The target is archease from a Deltaproteobacteria bacterium. The site considered here combines a helical face with neighbouring strands and loops, and it presents aromatic, aliphatic and charged side chains. All structures and binding effects described here come from computation, and none has been measured.

Target sequence: MADHSFEEHVGEVRLLVRAGTLAELFAESGRALAELMTDAAGAPTGATEHVVVRARDREALLVEWINELVYRSETRKKVYTEFDVERVDDHELSVAAHGVDATDLRTAVKAATFHDLRIDEGPEGFRASVVLDV

Starting binder, a 73-residue minibinder: MTAEELEELLEYFVRLVAEEIGADKEEVRYDLELDLRRVKRAADFGLDEEELYYLFRHRVRIQIEQARAAAAQ

Here is the predicted structure of the unmutated complex.
């Protein structure tokens, strides 16, 4: 199971994610990003896009993942709301992402940053904190 | 990162983008500067040079793709 929450501060939003698996952690972070971008809950899923990102560790991978979604959302005018993780390890993430058309975004997320970035693994799964520049 | 180093980084990306998409440097600079001035609060939170370079590159990649889409009109 996975969930997320937000802490808002001046010029930034801290995203907090909990998940039982690494795959669920990345998927939930994508859903959390979608929540910031639009109120279009339940909109039909658009075409599937395969997203592959790589990084030197799982923390950097989370940043690359979120920023790739920001890139695609801004350049293709979509919000990605559903995610099927195909592969994940500490260095690579492969996801089938499903987008919906979006013409206006509620929150202008500019980037995930490395500020206070962490992923903690414990007996009950994963917890992550990432600061988003908005 | 010093203000001078940030300005050098900005000028580097302005030239790169303007050449890549055949756009006016002043327009490219304005757009990048606007994005980065909104990101400057993240720098106030202690982002280092590598982190700021990453944010520049991320935003530059978006700007180039958007400009290519606009040029297709």
């Amino acid at each position: 199971m996975a969930d997320h929450s937000f802490e808002e501060h001046v010029g930034e939003v801290r995203l907090l994610v909990r998940a039982g698996t690494l795959a669920e952690l990345f998927a939930e972070s994508g859903r959390a990003l979608a929540e910031l971008m639009t109120d279009a809950a339940g909109a039909p899923t658009g075409a599937t896009e395969h997203v592959v990102v790589r990084a030197r560790d799982r923390e950097a991978l989370l940043v690359e993942w979120i920023n790739e979604l920001v890139y695609r959302s801004e350049t293709r005018k979509k919000v990605y709301t559903e995610f099927d993780v195909e592969r994940v390890d500490d260095h690579e993430l492969s996801v089938a992402a499903h987008g919906v058309d979006a013409t206006d975004l509620r929150t202008a997320v500019k980037a995930a940053t490395f500020h206070d970035l962490r992923i903690d693994e414990g007996p009950e799964g994963f917890r992550a904190s990432v600061v988003l520049d908005v | 990162m010093t203000a001078e180093e940030l300005e050098e980084l900005l000028e580097y990306f302005v030239r790169l983008v303007a050449e890549e998409i055949g756009a006016d440097k002043e327009e490219v600079r304005y757009d990048l500067e606007l994005d980065l001035r909104r990101v400057k609060r993240a720098a106030d939170f202690g982002l280092d040079e590598e982190e700021l370079y990453y944010l520049f590159r991320h935003r530059v990649r978006i700007q180039i793709e958007q400009a290519r889409a606009a040029a297709a009109q």

The binder meets the site through its second helix, its third helix and the loop between them. Mutated positions always belong to the binder. Each variant is made from the running best, initially the starting design, and is compared with it.

The first variant combines Y to F at position 54 with E to D at position 65, and is a poorer predicted binder. In the third helix, Y54 hydrogen-bonds to target E64 and N67, while E65 lies against target Y71 and T75. Losing a hydroxyl or shortening the acid could weaken these contacts, but no reliable complex emerges to show which matters.

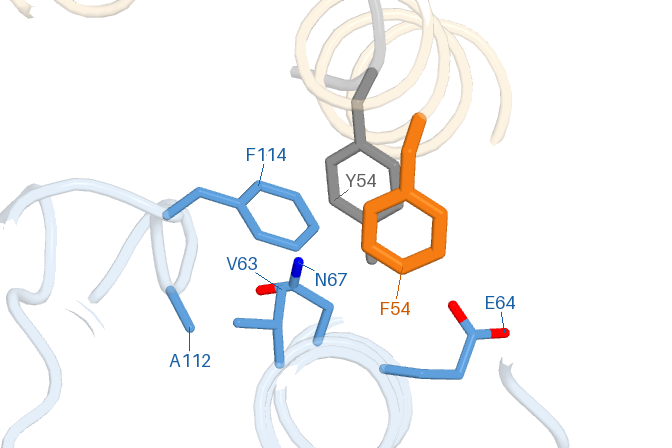
Y to F at position 54 near target E64, N67 and F114, with the old side chain gray, the new one orange and target residues blue. Here and below, any dashes link polar atoms that lie close in one sampled model; the text goes by what most predictions agree on, which may be fewer bonds.

Q to L at position 66 is predicted to be beneficial. The glutamine only grazes target E74 and T75, whereas leucine settles against T75, probably giving the threonine methyl group a nonpolar partner. This variant becomes the running best.

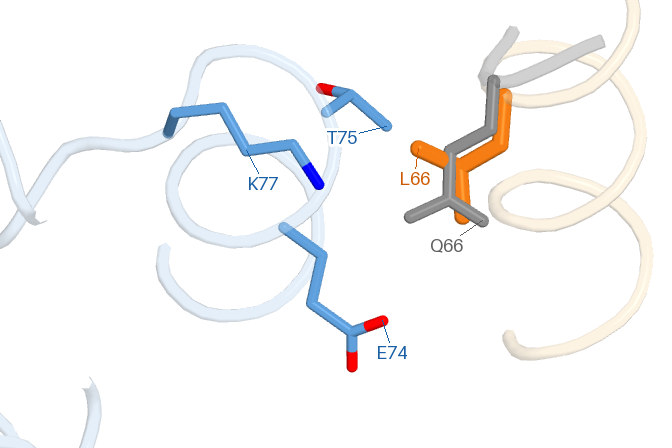
Q to L at position 66, beside target E74, T75 and K77.

Together, E to Y at position 51, H to N at position 58 and L to Y at position 66 are predicted to impair binding severely. Beforehand, E51 touches target F114, L66 touches target T75, and H58 lies among target N67, V70 and A111. Asparagine may underfill its site and the tyrosines may crowd theirs, though the variant cannot be placed with confidence.

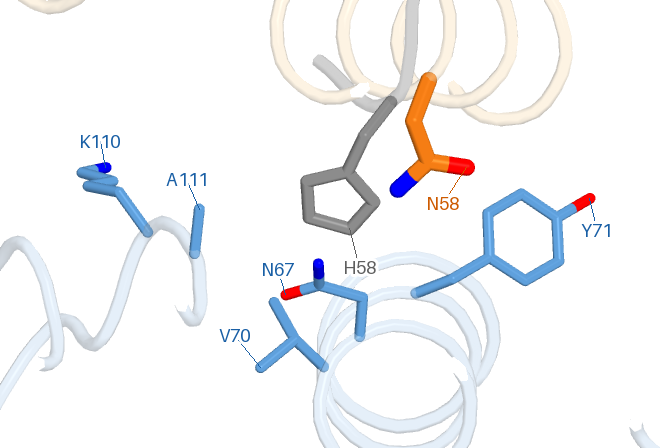
H to N at position 58, overlaid on the earlier pose near target N67, V70 and A111.

With L to Y at position 47, R to K at position 57 and A to Q at position 69, the design is much less likely to bind, by the model. Only the loop residue L47 has steady contacts beforehand, with target F114 and H115. The new binding mode is uncertain, and the contacts do not explain the loss.

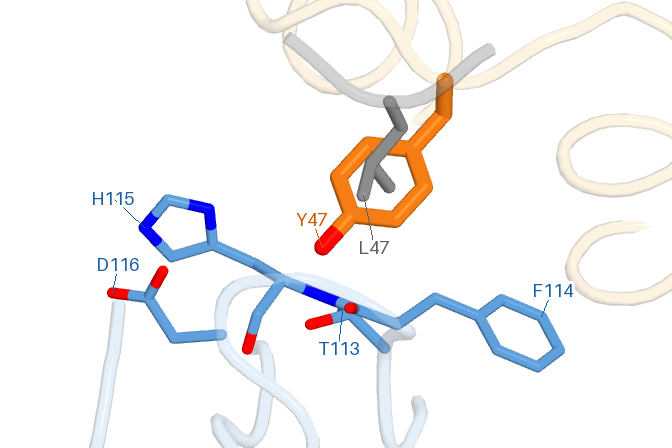
L to Y at position 47, overlaid on the earlier pose near target T113, F114 and H115.

F to K at position 45, L to Y at position 47 and Y to E at position 54 give a far better predicted binder. Position 45, in the second helix, trades contact with target H115 for a salt bridge to target E12 and a hydrogen bond to the target V10 backbone. Y47 also hydrogen-bonds to E12 and rests against target T113 and H115, while binder E51 gains a hydrogen bond to H115. E54 retains contact with target F114 but brings its charge close to target E64. The polar network around E12 plausibly outweighs that repulsion, although no mutation is isolated. All three are carried forward.

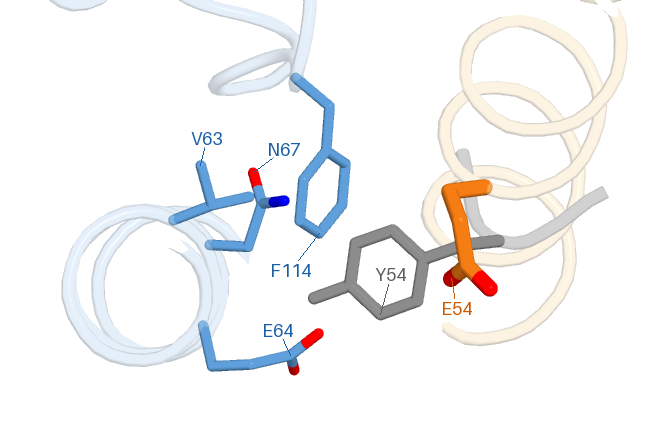
Y to E at position 54, near target V63, E64, N67 and F114.

The set of E to D at position 51, L to Y at position 55 and R to Q at position 59 is predicted to be highly damaging. Aspartate may fall short of target H115, and tyrosine adds bulk where L55 only skims the target. Glutamine cannot reproduce the salt bridge from R59 to target E74. With no dependable pose, these explanations remain tentative.

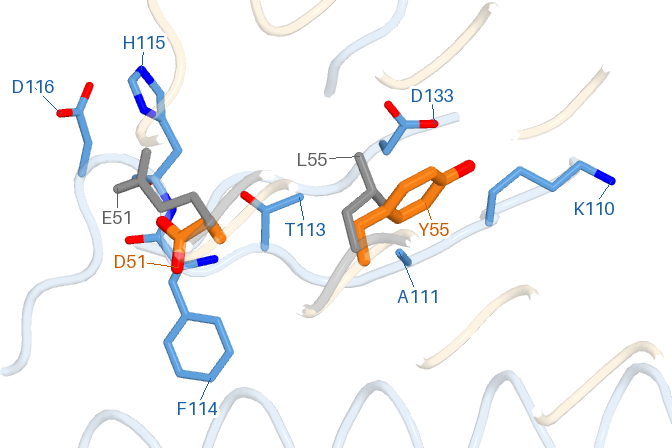
E to D at position 51 and L to Y at position 55, overlaid on the earlier pose near target T113, F114, H115 and D133.

R to Y at position 38 is predicted to be neutral. Tyrosine keeps the second helix in contact with target K110 but gives up a salt bridge to target D133 and a hydrogen bond to the target V134 backbone. Binder R41 now bonds to that backbone, which may compensate. The running best keeps R38.

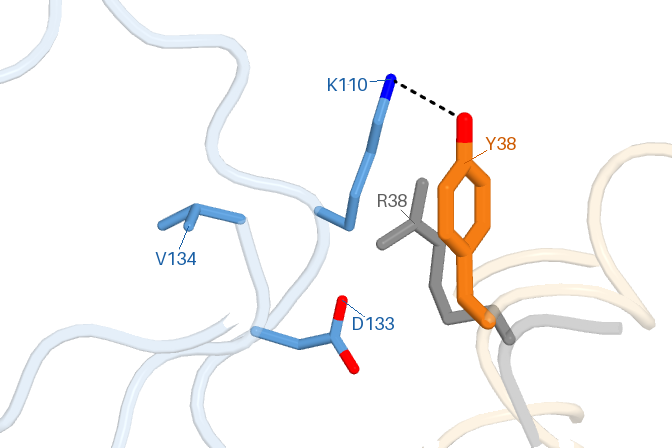
R to Y at position 38, beside target K110, D133 and V134.

By the model, K to I at position 45 makes binding far less likely. Isoleucine scarcely reaches target E12 and has no amine to pair with it or to bond to the target V10 backbone. This single mutation suggests that the length and positive charge of lysine are important here.

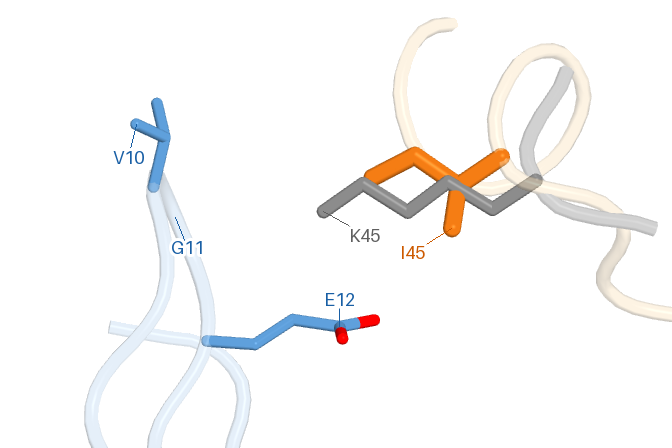
K to I at position 45, beside target V10, G11 and E12.

A much poorer predicted binder results from R to M at position 38, R to D at position 57 and R to K at position 61. Methionine cannot form a salt bridge to target D133, aspartate could repel nearby target E64, and lysine may not match the hold of R61 on target E68 and Y71. Losing positive charge opposite an acidic surface is a possible cause, but the arrangement of the complex is unresolved.

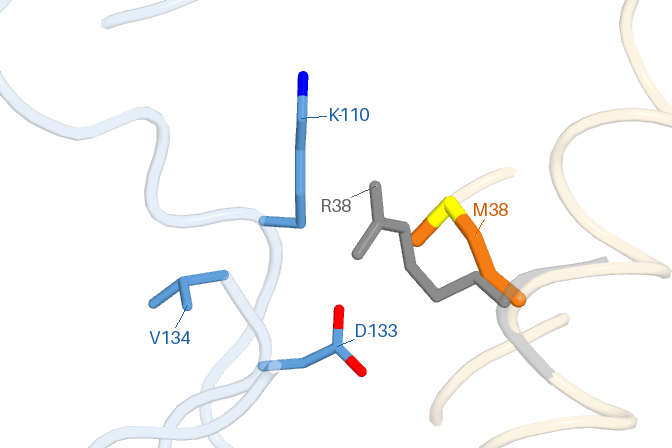
R to M at position 38, overlaid on the earlier pose near target K110, D133 and V134.

Combining E to S at position 51, R to Q at position 59 and E to Q at position 65 is predicted to be strongly deleterious. The original residues engage target H115, E74 and Y71, respectively, and the variant yields no trustworthy pose. Both variants with Q59 fare badly, which implicates the salt bridge to E74 without isolating it.

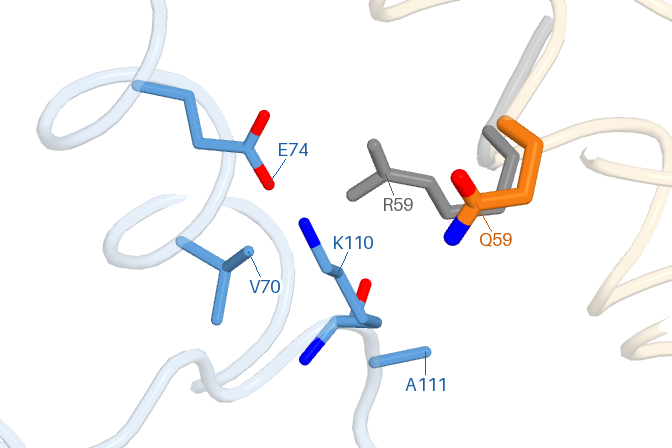
R to Q at position 59, overlaid on the earlier pose near target E74 and K110.

H to F at position 58, paired with A to Q at position 69, is predicted to improve binding. Phenylalanine forfeits hydrogen bonds to target N67 and the target K110 backbone, but keeps contact with target N67, V70 and A111 and adds Y71. This largely nonpolar patch seems to suit a hydrophobic ring. Q69 bonds to the target T75 backbone, where alanine had no steady contact. Either mutation may account for the gain, and both enter the running best.

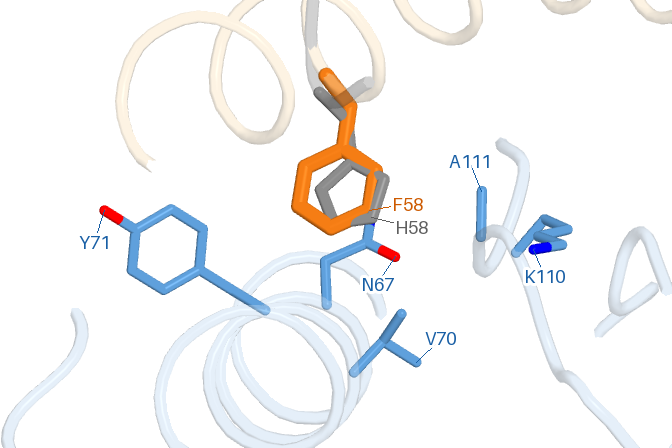
H to F at position 58, among target N67, V70, Y71 and A111.

V to T at position 60 with I to V at position 62 is predicted to impair binding. Neither residue at position 60 makes steady contact with the target, and V62 meets target Y71 and E74 as isoleucine does. The contacts therefore leave the decline unexplained.

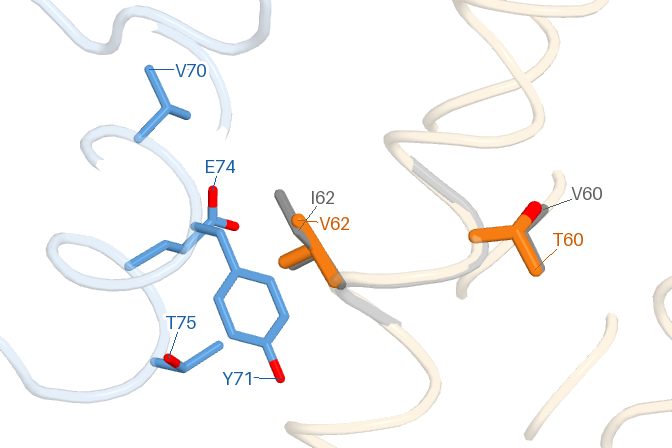
I to V at position 62 and V to T at position 60, with target Y71, E74 and T75.

The variant bearing E to S at position 51 and F to S at position 58 is less likely to bind, by the model. S51 bonds to the target H115 backbone but loses target F114. S58 retains only target N67, so uncovering V70, Y71 and A111 is a plausible cost.

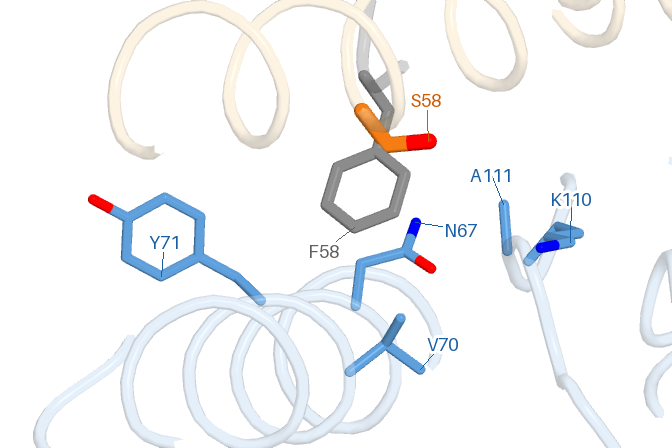
F to S at position 58, near target N67, V70, Y71 and A111.

K to E at position 45, F to L at position 58 and I to V at position 62 are jointly predicted to be very damaging. E45 replaces the partner of target E12 with a like charge and makes only marginal contact. L58 loses target V70 and Y71, whereas V62 preserves its neighbours. The charge reversal fits the earlier sensitivity of position 45, although the missing ring may contribute.

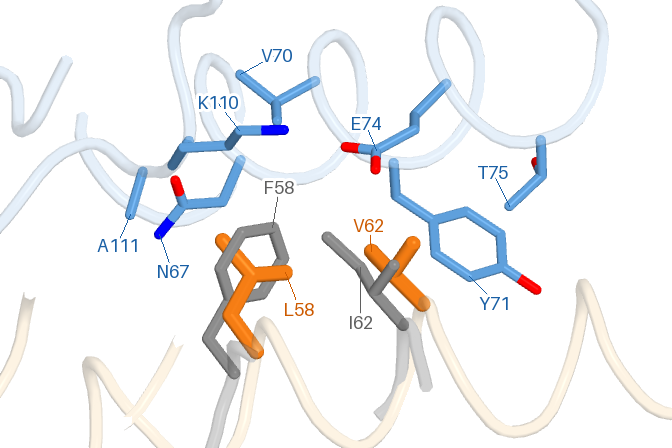
F to L at position 58 and I to V at position 62, near target V70, Y71 and E74.

R to E at position 15, E to D at position 27 and I to V at position 62 are predicted to be tolerated. The first two, in the first and second helices, have no lasting target contacts. V62 loses target Y71 but still meets E74. The running best is unchanged.

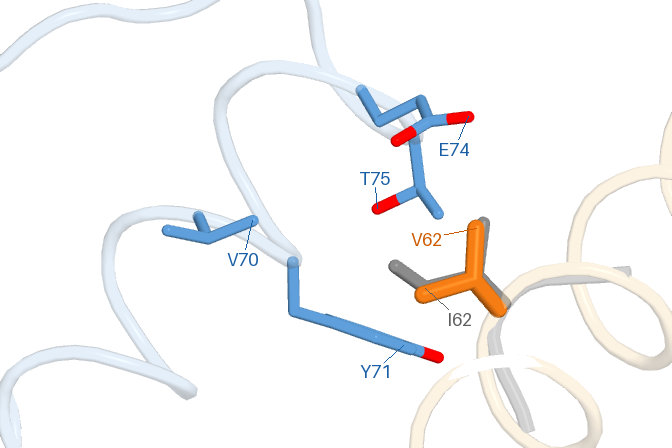
I to V at position 62, beside target V70, Y71, E74 and T75.

On its own, I to V at position 62 leaves predicted binding about the same, and is not adopted. Valine again touches only target E74, so the extra carbon of isoleucine appears dispensable. This suggests that T60 underlies the earlier decline, perhaps by disturbing the binder's own fold.

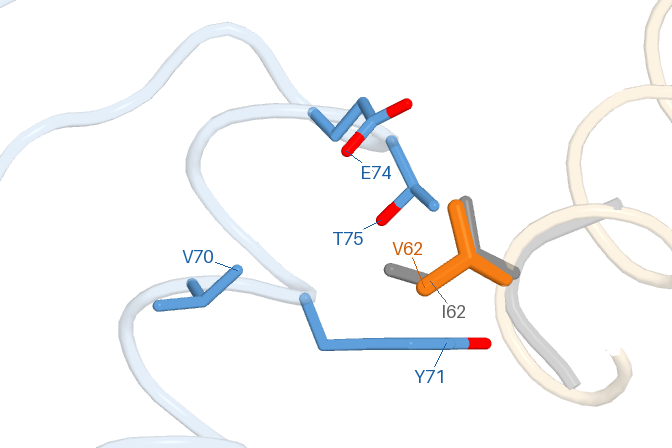
I to V at position 62 as a single mutation, with target Y71 and E74.

Y to L at position 47 together with R to P at position 61 gives a far poorer predicted binder. Leucine retains target H115 but loses E12 and T113. Proline removes the salt bridge to target E68, only brushes Y71 and probably distorts the third helix. Consistent with a wider shift, binder R38 loses its salt bridge and F58 moves from target V70 towards V63 and F114.

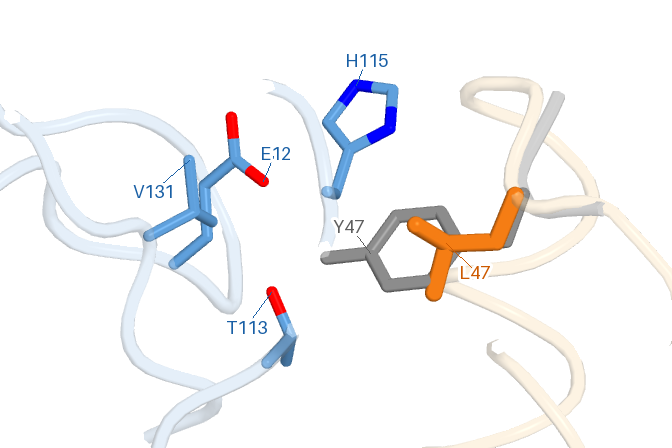
Y to L at position 47, near target E12, T113, H115 and V131.

The best design overall is thus the one that introduces F58 and Q69, and it also carries K45, Y47, E54 and L66. It is a far better predicted binder than the starting design, with a confidently modelled interface.

Final sequence: MTAEELEELLEYFVRLVAEEIGADKEEVRYDLELDLRRVKRAADKGYDEEELYELFRFRVRIQIELARQAAAQ

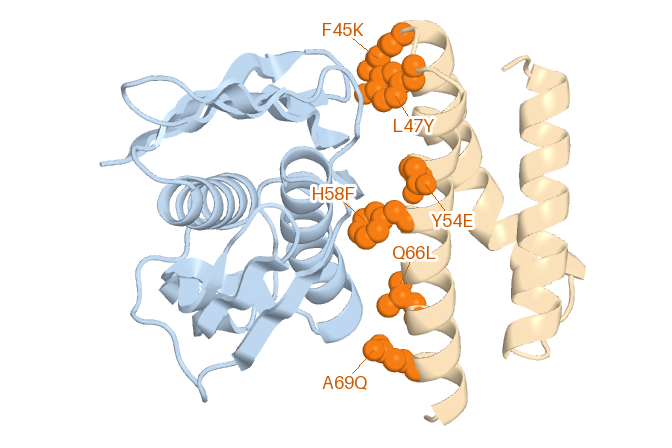
The final complex, with the target pale blue, the binder pale orange and side chains that differ from the start as orange spheres.

For this target, the predictions favor a binder that pairs with exposed acids and covers the nonpolar surface among them. The clearest single-position evidence supports lysine at position 45, opposite target E12, and leucine at position 66, against target T75. Combined mutations support a hydrogen-bonding aromatic at position 47, a hydrophobic ring at position 58 over target V70, Y71 and A111, and arginines at positions 59 and 61 for target E74 and E68. Binder E51 at target H115 and Q69 at the target T75 backbone add hydrogen bonds, while position 38 accepts tyrosine and position 62 accepts valine. The predictions disfavor a hydrophobic or acidic residue at position 45 and, less certainly, smaller side chains at position 58, loss of the charge at position 59 and proline within the third helix.